# Working Through a Nanobody Interface: Problems and Solutions

The target is the DUF7668 domain-containing protein from Pseudomonas xanthosomatis.

Target sequence: MTIPNKTIDEIRELIAALSTWDFSTIAQKNWQGRTVTADLERVMLEYGGTFTPPPNNFFDYAECYDLEGGAGCLIEVPLWTIEAGKSDLVITIDFDNTSKSVCINDLRVP

Starting binder, a nanobody, with residues numbered sequentially along the chain: EVQLVESGGGVVQPGGSLRLSCVASRIPVSDLVIAWYRQTPGNQRDWLATITPSDRTGYADSVKGRFTVSRDNAKNTVYLQMNSLRPEDTALYYCRDQLRGYWGQGTLVTVSS

Predicted starting complex, target first:
Amino acid sequence: MTIPNKTIDEIRELIAALSTWDFSTIAQKNWQGRTVTADLERVMLEYGGTFTPPPNNFFDYAECYDLEGGAGCLIEVPLWTIEAGKSDLVITIDFDNTSKSVCINDLRVP
Amino acid sequence: EVQLVESGGGVVQPGGSLRLSCVASRIPVSDLVIAWYRQTPGNQRDWLATITPSDRTGYADSVKGRFTVSRDNAKNTVYLQMNSLRPEDTALYYCRDQLRGYWGQGTLVTVSS
Repeated sequence: MTIPNKTIDEIRELIAALSTWDFSTIAQKNWQGRTVTADLERVMLEYGGTFTPPPNNFFDYAECYDLEGGAGCLIEVPLWTIEAGKSDLVITIDFDNTSKSVCINDLRVP
Repeated sequence: EVQLVESGGGVVQPGGSLRLSCVASRIPVSDLVIAWYRQTPGNQRDWLATITPSDRTGYADSVKGRFTVSRDNAKNTVYLQMNSLRPEDTALYYCRDQLRGYWGQGTLVTVSS
């Protein structure tokens, strides 16, 4: 499905907040979904390095997996670090097409 | 705005230990994600360790097992305990607020016989 530009902008803000350890904003915006802060921190600490906000063209590297009935999609986006640039650490984001909302589904190295 | 001041650097022999301090002002360290870095002349700053408000930590492979990061909220300070020091640990050491990207001025550690 085509992801609205407003949703792409929101995903950019979500990734920027995560990459700067801004869990206060993630909670305030209801972006946490099924994830818990301790697990997200653990994954980022184990990966190491210096996370950065994503580049302007970050969505060019996204992969979208449509859900049945146009309900939404899962969107996989890499995180960036100073050390590696585009990393192999991937955030998976739930997009709900009814509410137009996003939240974190998972954070891992595939 | 947060302010960070590093201290505790000095000259130490190989195999020795030092404890660096990163004192924060204007924001409690209990609200900060603080990381330690080091830099040698002509090179980028290398990430060493991170500590979160919940006392979770992560380390670069090069220092894992030798360096320990900790926090004292009462003193508004993050520490880097450095053990089993080697000449290649000689560097300028910085702490950084990971949310805001703010750096301290650095403290020099020299490891030589």

Every structure here is modelled, and every effect on binding comes from a computed judgement of the interface, not from an experiment.

## Step 1: Q98W

Problem: Please excuse the basic question, but what is Q98W predicted to do to affinity for the target? The change puts tryptophan in place of glutamine in CDR3 of the starting design, which is the first incumbent.

Solution: It is predicted to reduce it greatly, so the incumbent stays. The binder's Gln98 lies against the target's Trp21. With Trp98, the model finds no placement it can trust, so no new contacts can be read. The likely trouble is size: a bulky aromatic ring replaces a slimmer, polar chain.

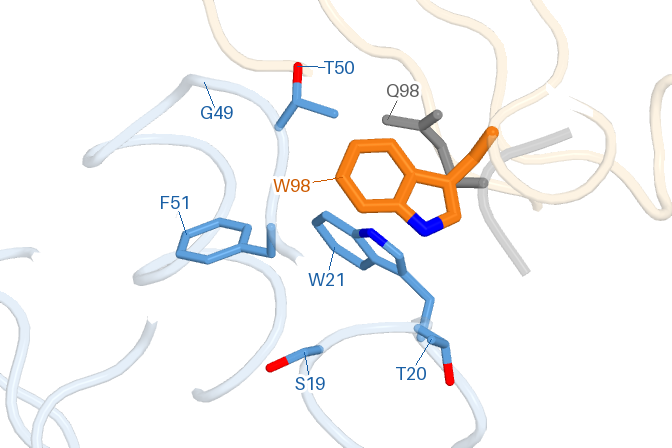
Close-up of Q98W, with the old side chain in gray, the new one in orange and target residues, including Trp21 and Thr50, in blue. The close-ups each come from a single predicted structure, whose polar contacts are dashed; a bond that most other predictions lack is treated as absent in the text.

## Step 2: T50V

Problem: Can you tell me, please, whether predicted binding to the target gets worse or better with the T50V variant? Here a CDR2 threonine becomes valine.

Solution: Much worse, most likely, and the change is dropped. The binder's Thr50 rests on the target's Leu45. Valine is similar in size and greasier, so it might seem a natural partner for leucine, yet the modelled complex loses its dependable arrangement. The contacts don't explain this; the one clear chemical loss is threonine's hydroxyl.

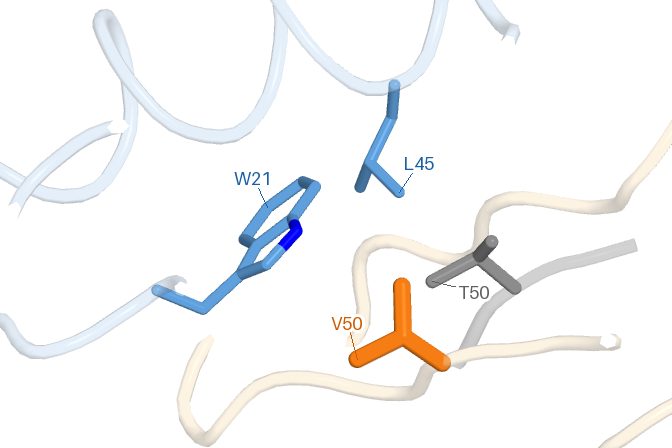
Close-up of T50V, with target residues Trp21 and Leu45.

## Step 3: G58P

Problem: May I ask you to tell me whether the G58P variant is predicted to bind the target less or more avidly than the incumbent? Proline replaces a glycine in CDR2.

Solution: Far less avidly, by prediction, so Gly58 remains. In the incumbent it makes only slight contact with the target's Leu45. The variant is modelled in a different pose, where Pro58 sits against the target's Ala71. A plausible reason is that the original arrangement cannot accommodate proline's added bulk and rigidity.

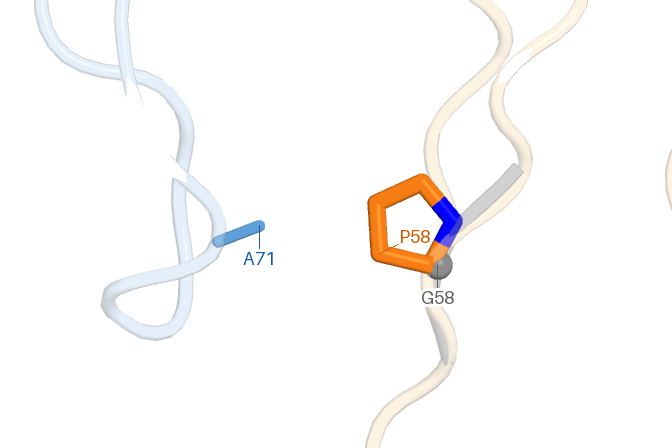
Close-up of G58P, with the old binder laid onto the new pose and target residue Ala71 drawn.

## Step 4: V33H

Problem: Is V33H predicted to compromise recognition of the target? The change swaps a CDR1 valine for histidine.

Solution: Yes, recognition is badly compromised in the prediction, and Val33 is kept. This small, nonpolar residue nestles against the target's Trp21. Once His33 takes its place, no trustworthy pose emerges. Histidine is larger and more polar, which probably suits this spot beside tryptophan less well.

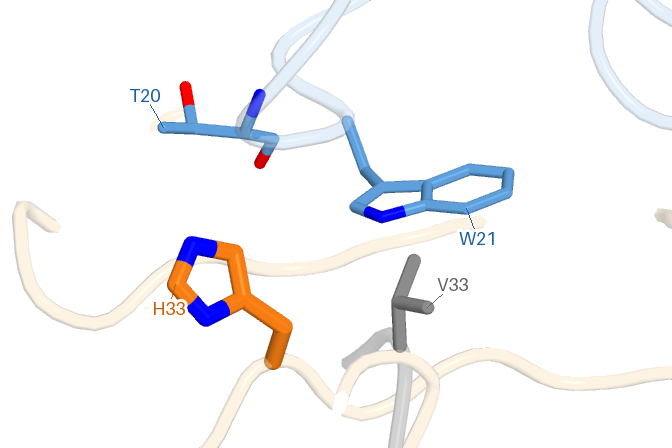
Close-up of V33H, with target residues Thr20 and Trp21.

## Step 5: Q98F

Problem: Would you expect Q98F to help this binder engage the target? CDR3 position 98 is tried again, this time with phenylalanine.

Solution: No, it is expected to hinder engagement severely, and Gln98 stays. As with Trp98, the contact with the target's Trp21 gives way to a model without a reliable pose. Two aromatic residues now fare the same way, so the position seems to disfavor a large, flat ring in place of glutamine's polar chain.

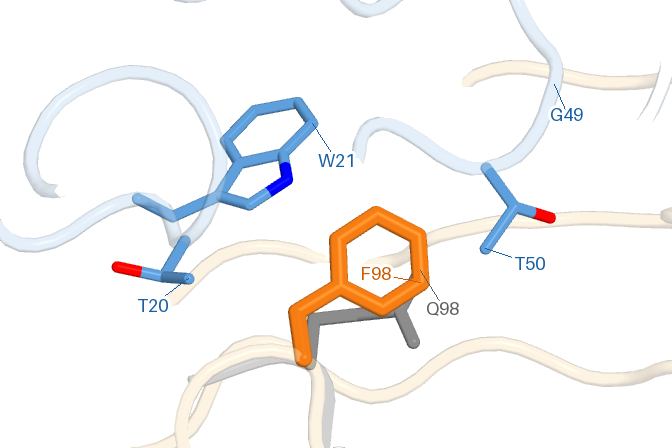
Close-up of Q98F, with target residues Thr20, Trp21, Gly49 and Thr50.

## Step 6: R56S

Problem: Determine whether the R56S variant retains, exceeds, or falls short of the predicted binding of the incumbent. A long, charged CDR2 residue becomes a short, neutral one.

Solution: It roughly retains it, and since there is no gain, the incumbent is unchanged. Arg56 only grazes the target's Ala38, Glu41 and Leu45; Ser56 still grazes Glu41 and Leu45. With so little contact to lose, a small effect is unsurprising.

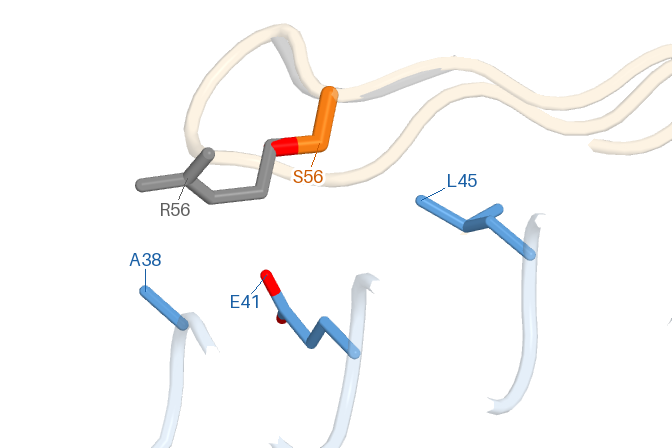
Close-up of R56S, with target residues Ala38, Glu41 and Leu45.

## Step 7: S54A

Problem: What, if I may ask something basic, is S54A predicted to do to affinity for the target? A CDR2 serine loses its hydroxyl and becomes alanine.

Solution: It is predicted to leave it about where it was, and Ser54 is retained. Ser54 hydrogen-bonds to the target's Glu41, whereas Ala54 has no lasting contact with the target. The bond therefore seems to contribute little to the predicted binding, a reminder that a visible contact need not be an important one.

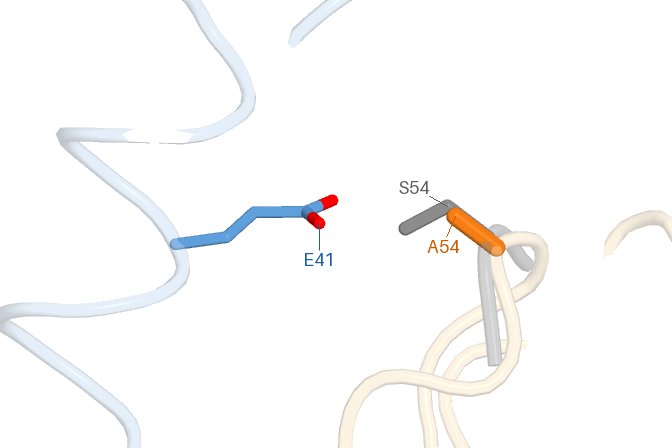
Close-up of S54A, with target residue Glu41.

## Step 8: R56Y

Problem: Can you say, please, whether predicted binding gets worse or better with the R56Y variant? Position 56 in CDR2 now receives tyrosine.

Solution: Much worse, most likely, so Arg56 stays. Its light touches on the target's Ala38, Glu41 and Leu45 are replaced by a model with no settled pose. Serine was tolerated here, so losing arginine's charge cannot be the whole story; the tyrosine ring itself is the likelier problem.

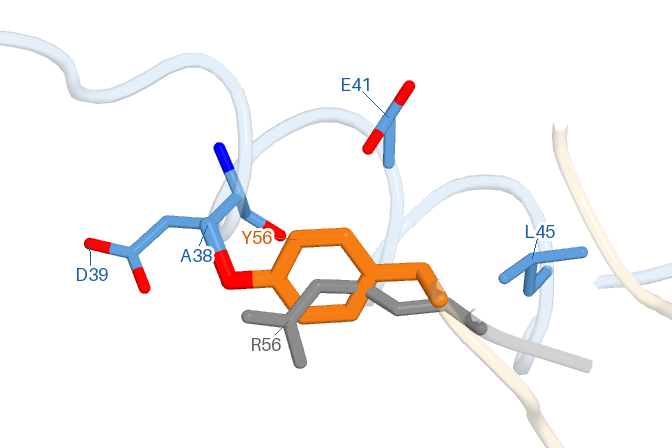
Close-up of R56Y, with target residues Ala38, Asp39, Glu41 and Leu45.

## Step 9: T52F

Problem: Is the T52F variant predicted to bind the target less or more avidly than the incumbent? Phenylalanine replaces a CDR2 threonine.

Solution: Far less avidly, by prediction, and the change is not kept. Thr52 touches the target's Trp21, Glu41 and Leu45; Phe52 keeps the first two but loses Leu45. The binder also shifts. Its Tyr37 trades a hydrogen bond with the target's Thr50 for one to the backbone of Leu45, while its Trp47 leaves Gly48 and Gly49 for Leu45 and Glu46. Phenylalanine's size probably forces the rearrangement.

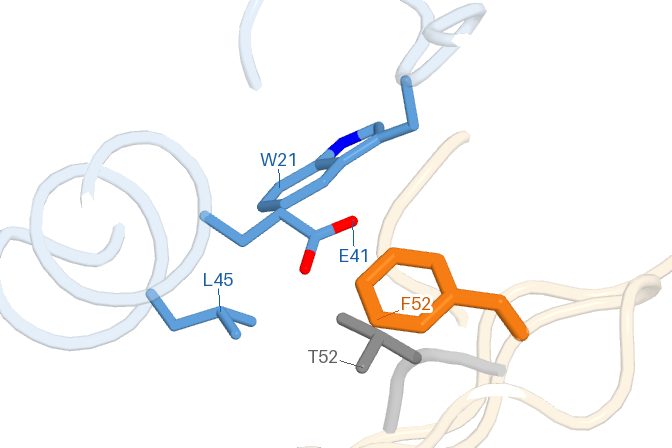
Close-up of T52F, with target residues Trp21, Glu41 and Leu45.

## Step 10: G58S

Problem: Does G58S compromise predicted recognition of the target? The CDR2 glycine gains a small, polar side chain.

Solution: Yes, recognition is predicted to suffer greatly, and Gly58 is kept. Its faint contact with the target's Leu45 is replaced by no pose worth trusting. Serine lacks proline's rigidity, so rigidity alone cannot account for both results. Even a small side chain may be too much here.

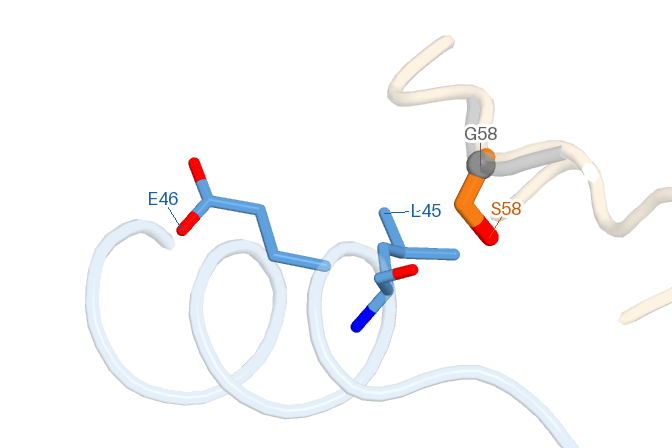
Close-up of G58S, with the variant laid onto the earlier design's pose and target residues Leu45 and Glu46 drawn.

## Step 11: L99K

Problem: Would you expect L99K to help this binder engage the target? A greasy CDR3 leucine becomes a positively charged lysine.

Solution: Yes, it is expected to help, and L99K is carried forward in a new incumbent. Leu99 lies against the target's Thr20 and Asp22; Lys99 rests on Trp21 instead. Lysine's positive charge may suit a neighborhood containing the acidic Asp22 better than leucine does, although no salt bridge is seen.

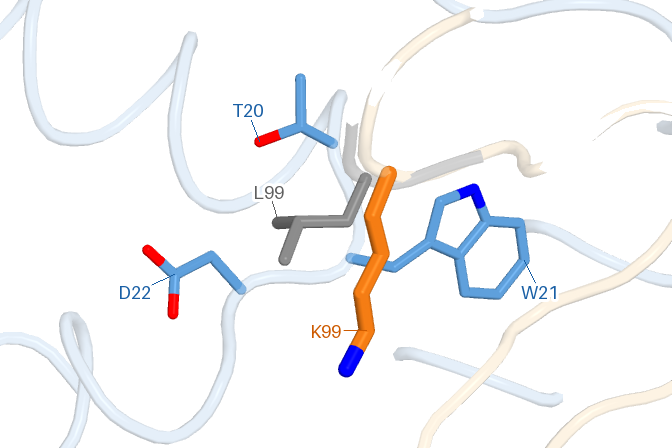
Close-up of L99K, with target residues Thr20, Trp21 and Asp22.

## Step 12: R96E

Problem: Determine whether the R96E variant retains, exceeds, or falls short of the predicted binding of the incumbent, which now carries Lys99. The change reverses a charge in CDR3.

Solution: It falls far short, so Arg96 stays. Arg96 only brushes the target's Thr50, and Glu96 makes no stable contact at all. The binder's Lys99 gains a contact with the target's Asp22, but this does not rescue the prediction. The loss looks too large for so slight a contact; the reversed charge may be to blame.

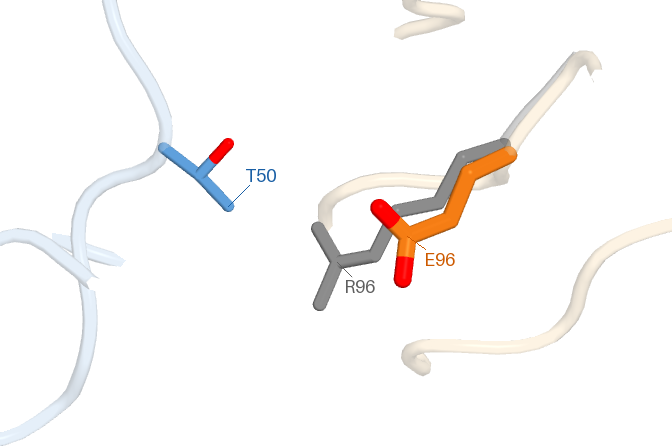
Close-up of R96E, with target residue Thr50.

## Step 13: V33F

Problem: A basic question, if you will excuse it: what is V33F predicted to do to affinity for the target? CDR1 position 33 now receives a large, nonpolar ring.

Solution: It is predicted to reduce it, and Val33 is retained. Phe33 still meets the target's Trp21 and adds Phe23, while the binder's Lys99 gains a salt bridge with Asp22. Yet the binder's Thr52 loses its contact with Trp21. More contacts do not mean a better prediction; phenylalanine's extra size may disturb the fit around Trp21.

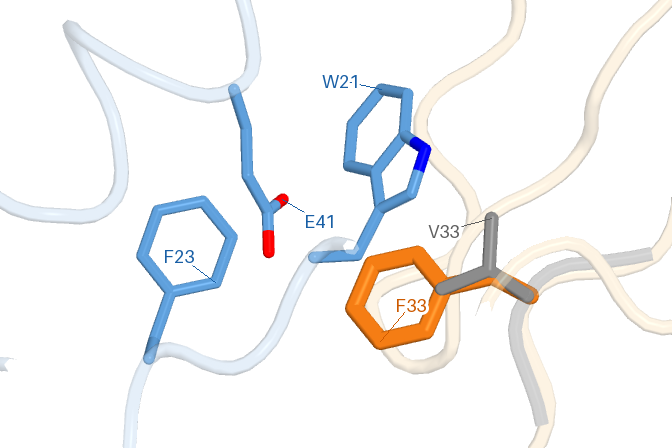
Close-up of V33F, with target residues Trp21, Phe23 and Glu41.

## Step 14: T50S

Problem: Does predicted binding to the target get worse or better with the T50S variant? The CDR2 threonine gives up a methyl group but keeps its hydroxyl.

Solution: Worse, most likely, and Thr50 stays. Its contact with the target's Leu45 thins to a graze with Ser50, and the binder's Thr52 loses touch with Trp21. The missing methyl probably weakens the hold on leucine. Valine kept its methyls and failed too, so threonine's combination of methyl and hydroxyl appears to matter.

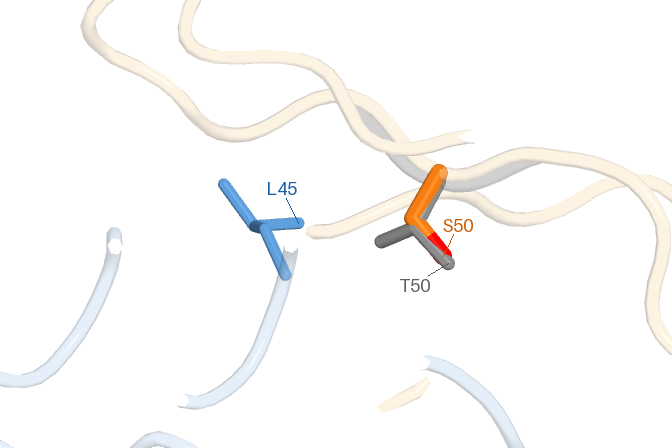
Close-up of T50S, with target residue Leu45.

## Step 15: R96S

Problem: Is the R96S variant predicted to bind the target less or more avidly than the incumbent? CDR3 position 96 becomes short and neutral.

Solution: Less avidly, by prediction, so the incumbent stands. Arg96's light contact with the target's Thr50 disappears. The drop is smaller than with glutamate, a pattern consistent with a useful positive charge: removing it costs something, and reversing it costs more.

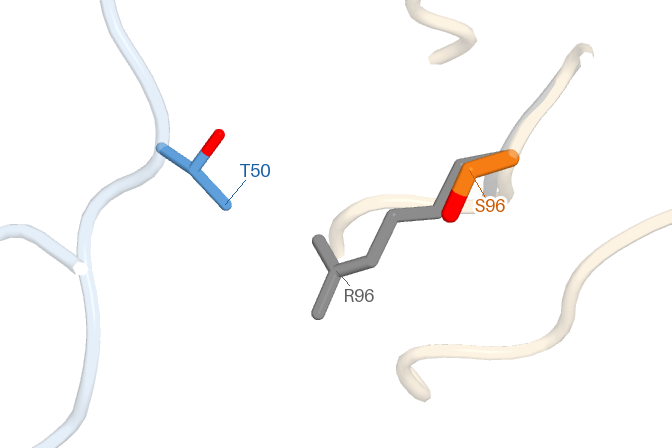
Close-up of R96S, with target residue Thr50.

## Step 16: G58D

Problem: Does G58D compromise predicted recognition of the target? The CDR2 glycine is now replaced by a negatively charged residue.

Solution: Yes, recognition is predicted to be severely compromised, and Gly58 remains. Again a slight contact with the target's Leu45 gives way to an unreliable model. Proline, serine and aspartate differ in shape and charge, but all add a side chain, which is the simplest shared explanation.

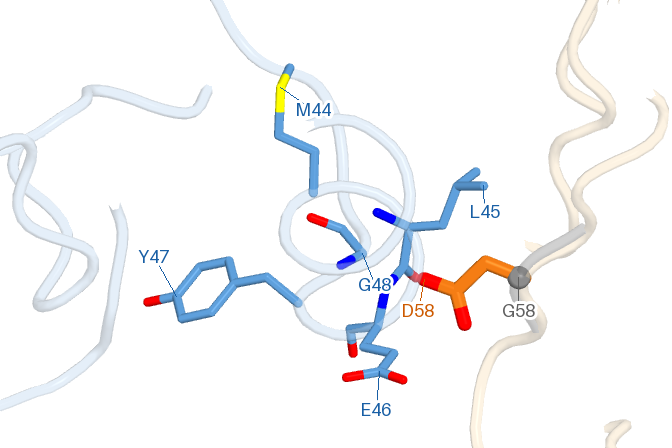
Close-up of G58D, with the variant laid onto the earlier design's pose and target residues including Leu45, Glu46 and Gly48 drawn.

## Step 17: P53D

Problem: Would you expect P53D to help this binder engage the target? A CDR2 proline becomes a negatively charged aspartate.

Solution: Yes, it is expected to help, and P53D joins L99K in the incumbent. Pro53 has no lasting contact with the target, while Asp53 comes close to the target's Glu41. Two like charges should repel, so the contacts don't explain this gain.

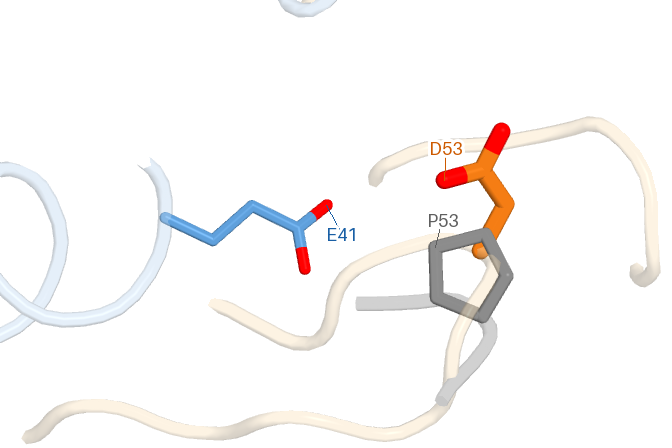
Close-up of P53D, with target residue Glu41.

## The final design: L99K and P53D

The overall best is the starting nanobody with L99K and P53D, predicted to bind far better than the start.

Final sequence: EVQLVESGGGVVQPGGSLRLSCVASRIPVSDLVIAWYRQTPGNQRDWLATITDSDRTGYADSVKGRFTVSRDNAKNTVYLQMNSLRPEDTALYYCRDQKRGYWGQGTLVTVSS

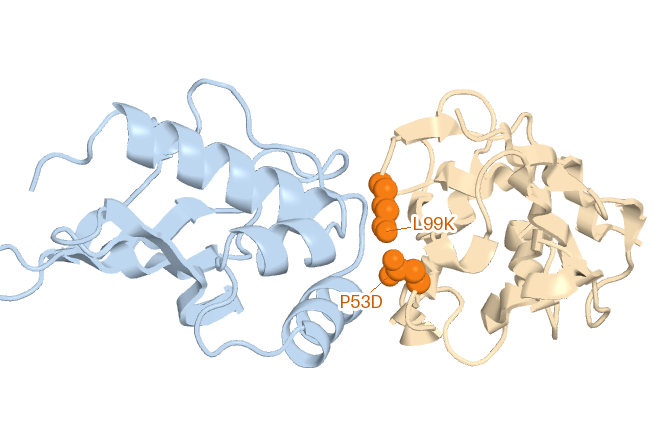
The whole final complex, with the target in pale blue, the binder in pale orange and the side chains that differ from the start as orange spheres.

## What this target wants from a binder

The predictions favor a compact cluster of binder residues around the target's Trp21 and Leu45. Position 33 wants small, nonpolar valine; histidine and phenylalanine both lose ground. Position 50 wants threonine, since neither valine nor serine replaces it, and position 52 favors threonine over bulky phenylalanine. Position 98 favors glutamine over large aromatics, and position 58 favors glycine over every side chain tried.

Charge matters too. Lysine at 99 and arginine at 96 are favored, though closer contact between Lys99 and Asp22 accompanies two of the poorer variants. Aspartate at 53 is favored for reasons the contacts leave open. In the final model, Arg56 forms a salt bridge with the target's Glu41, but serine there was about as good in the starting design and was not retested later. Ser54 also looks replaceable, on the same early evidence.

Framework residues Tyr37 and Trp47 meet the target's Thr50 and its Gly48 and Gly49. Neither was changed, so their importance is untested. Above all, the predictions advise against adding bulk at positions 33, 52, 56, 58 and 98, and against counting contacts as a substitute for fit.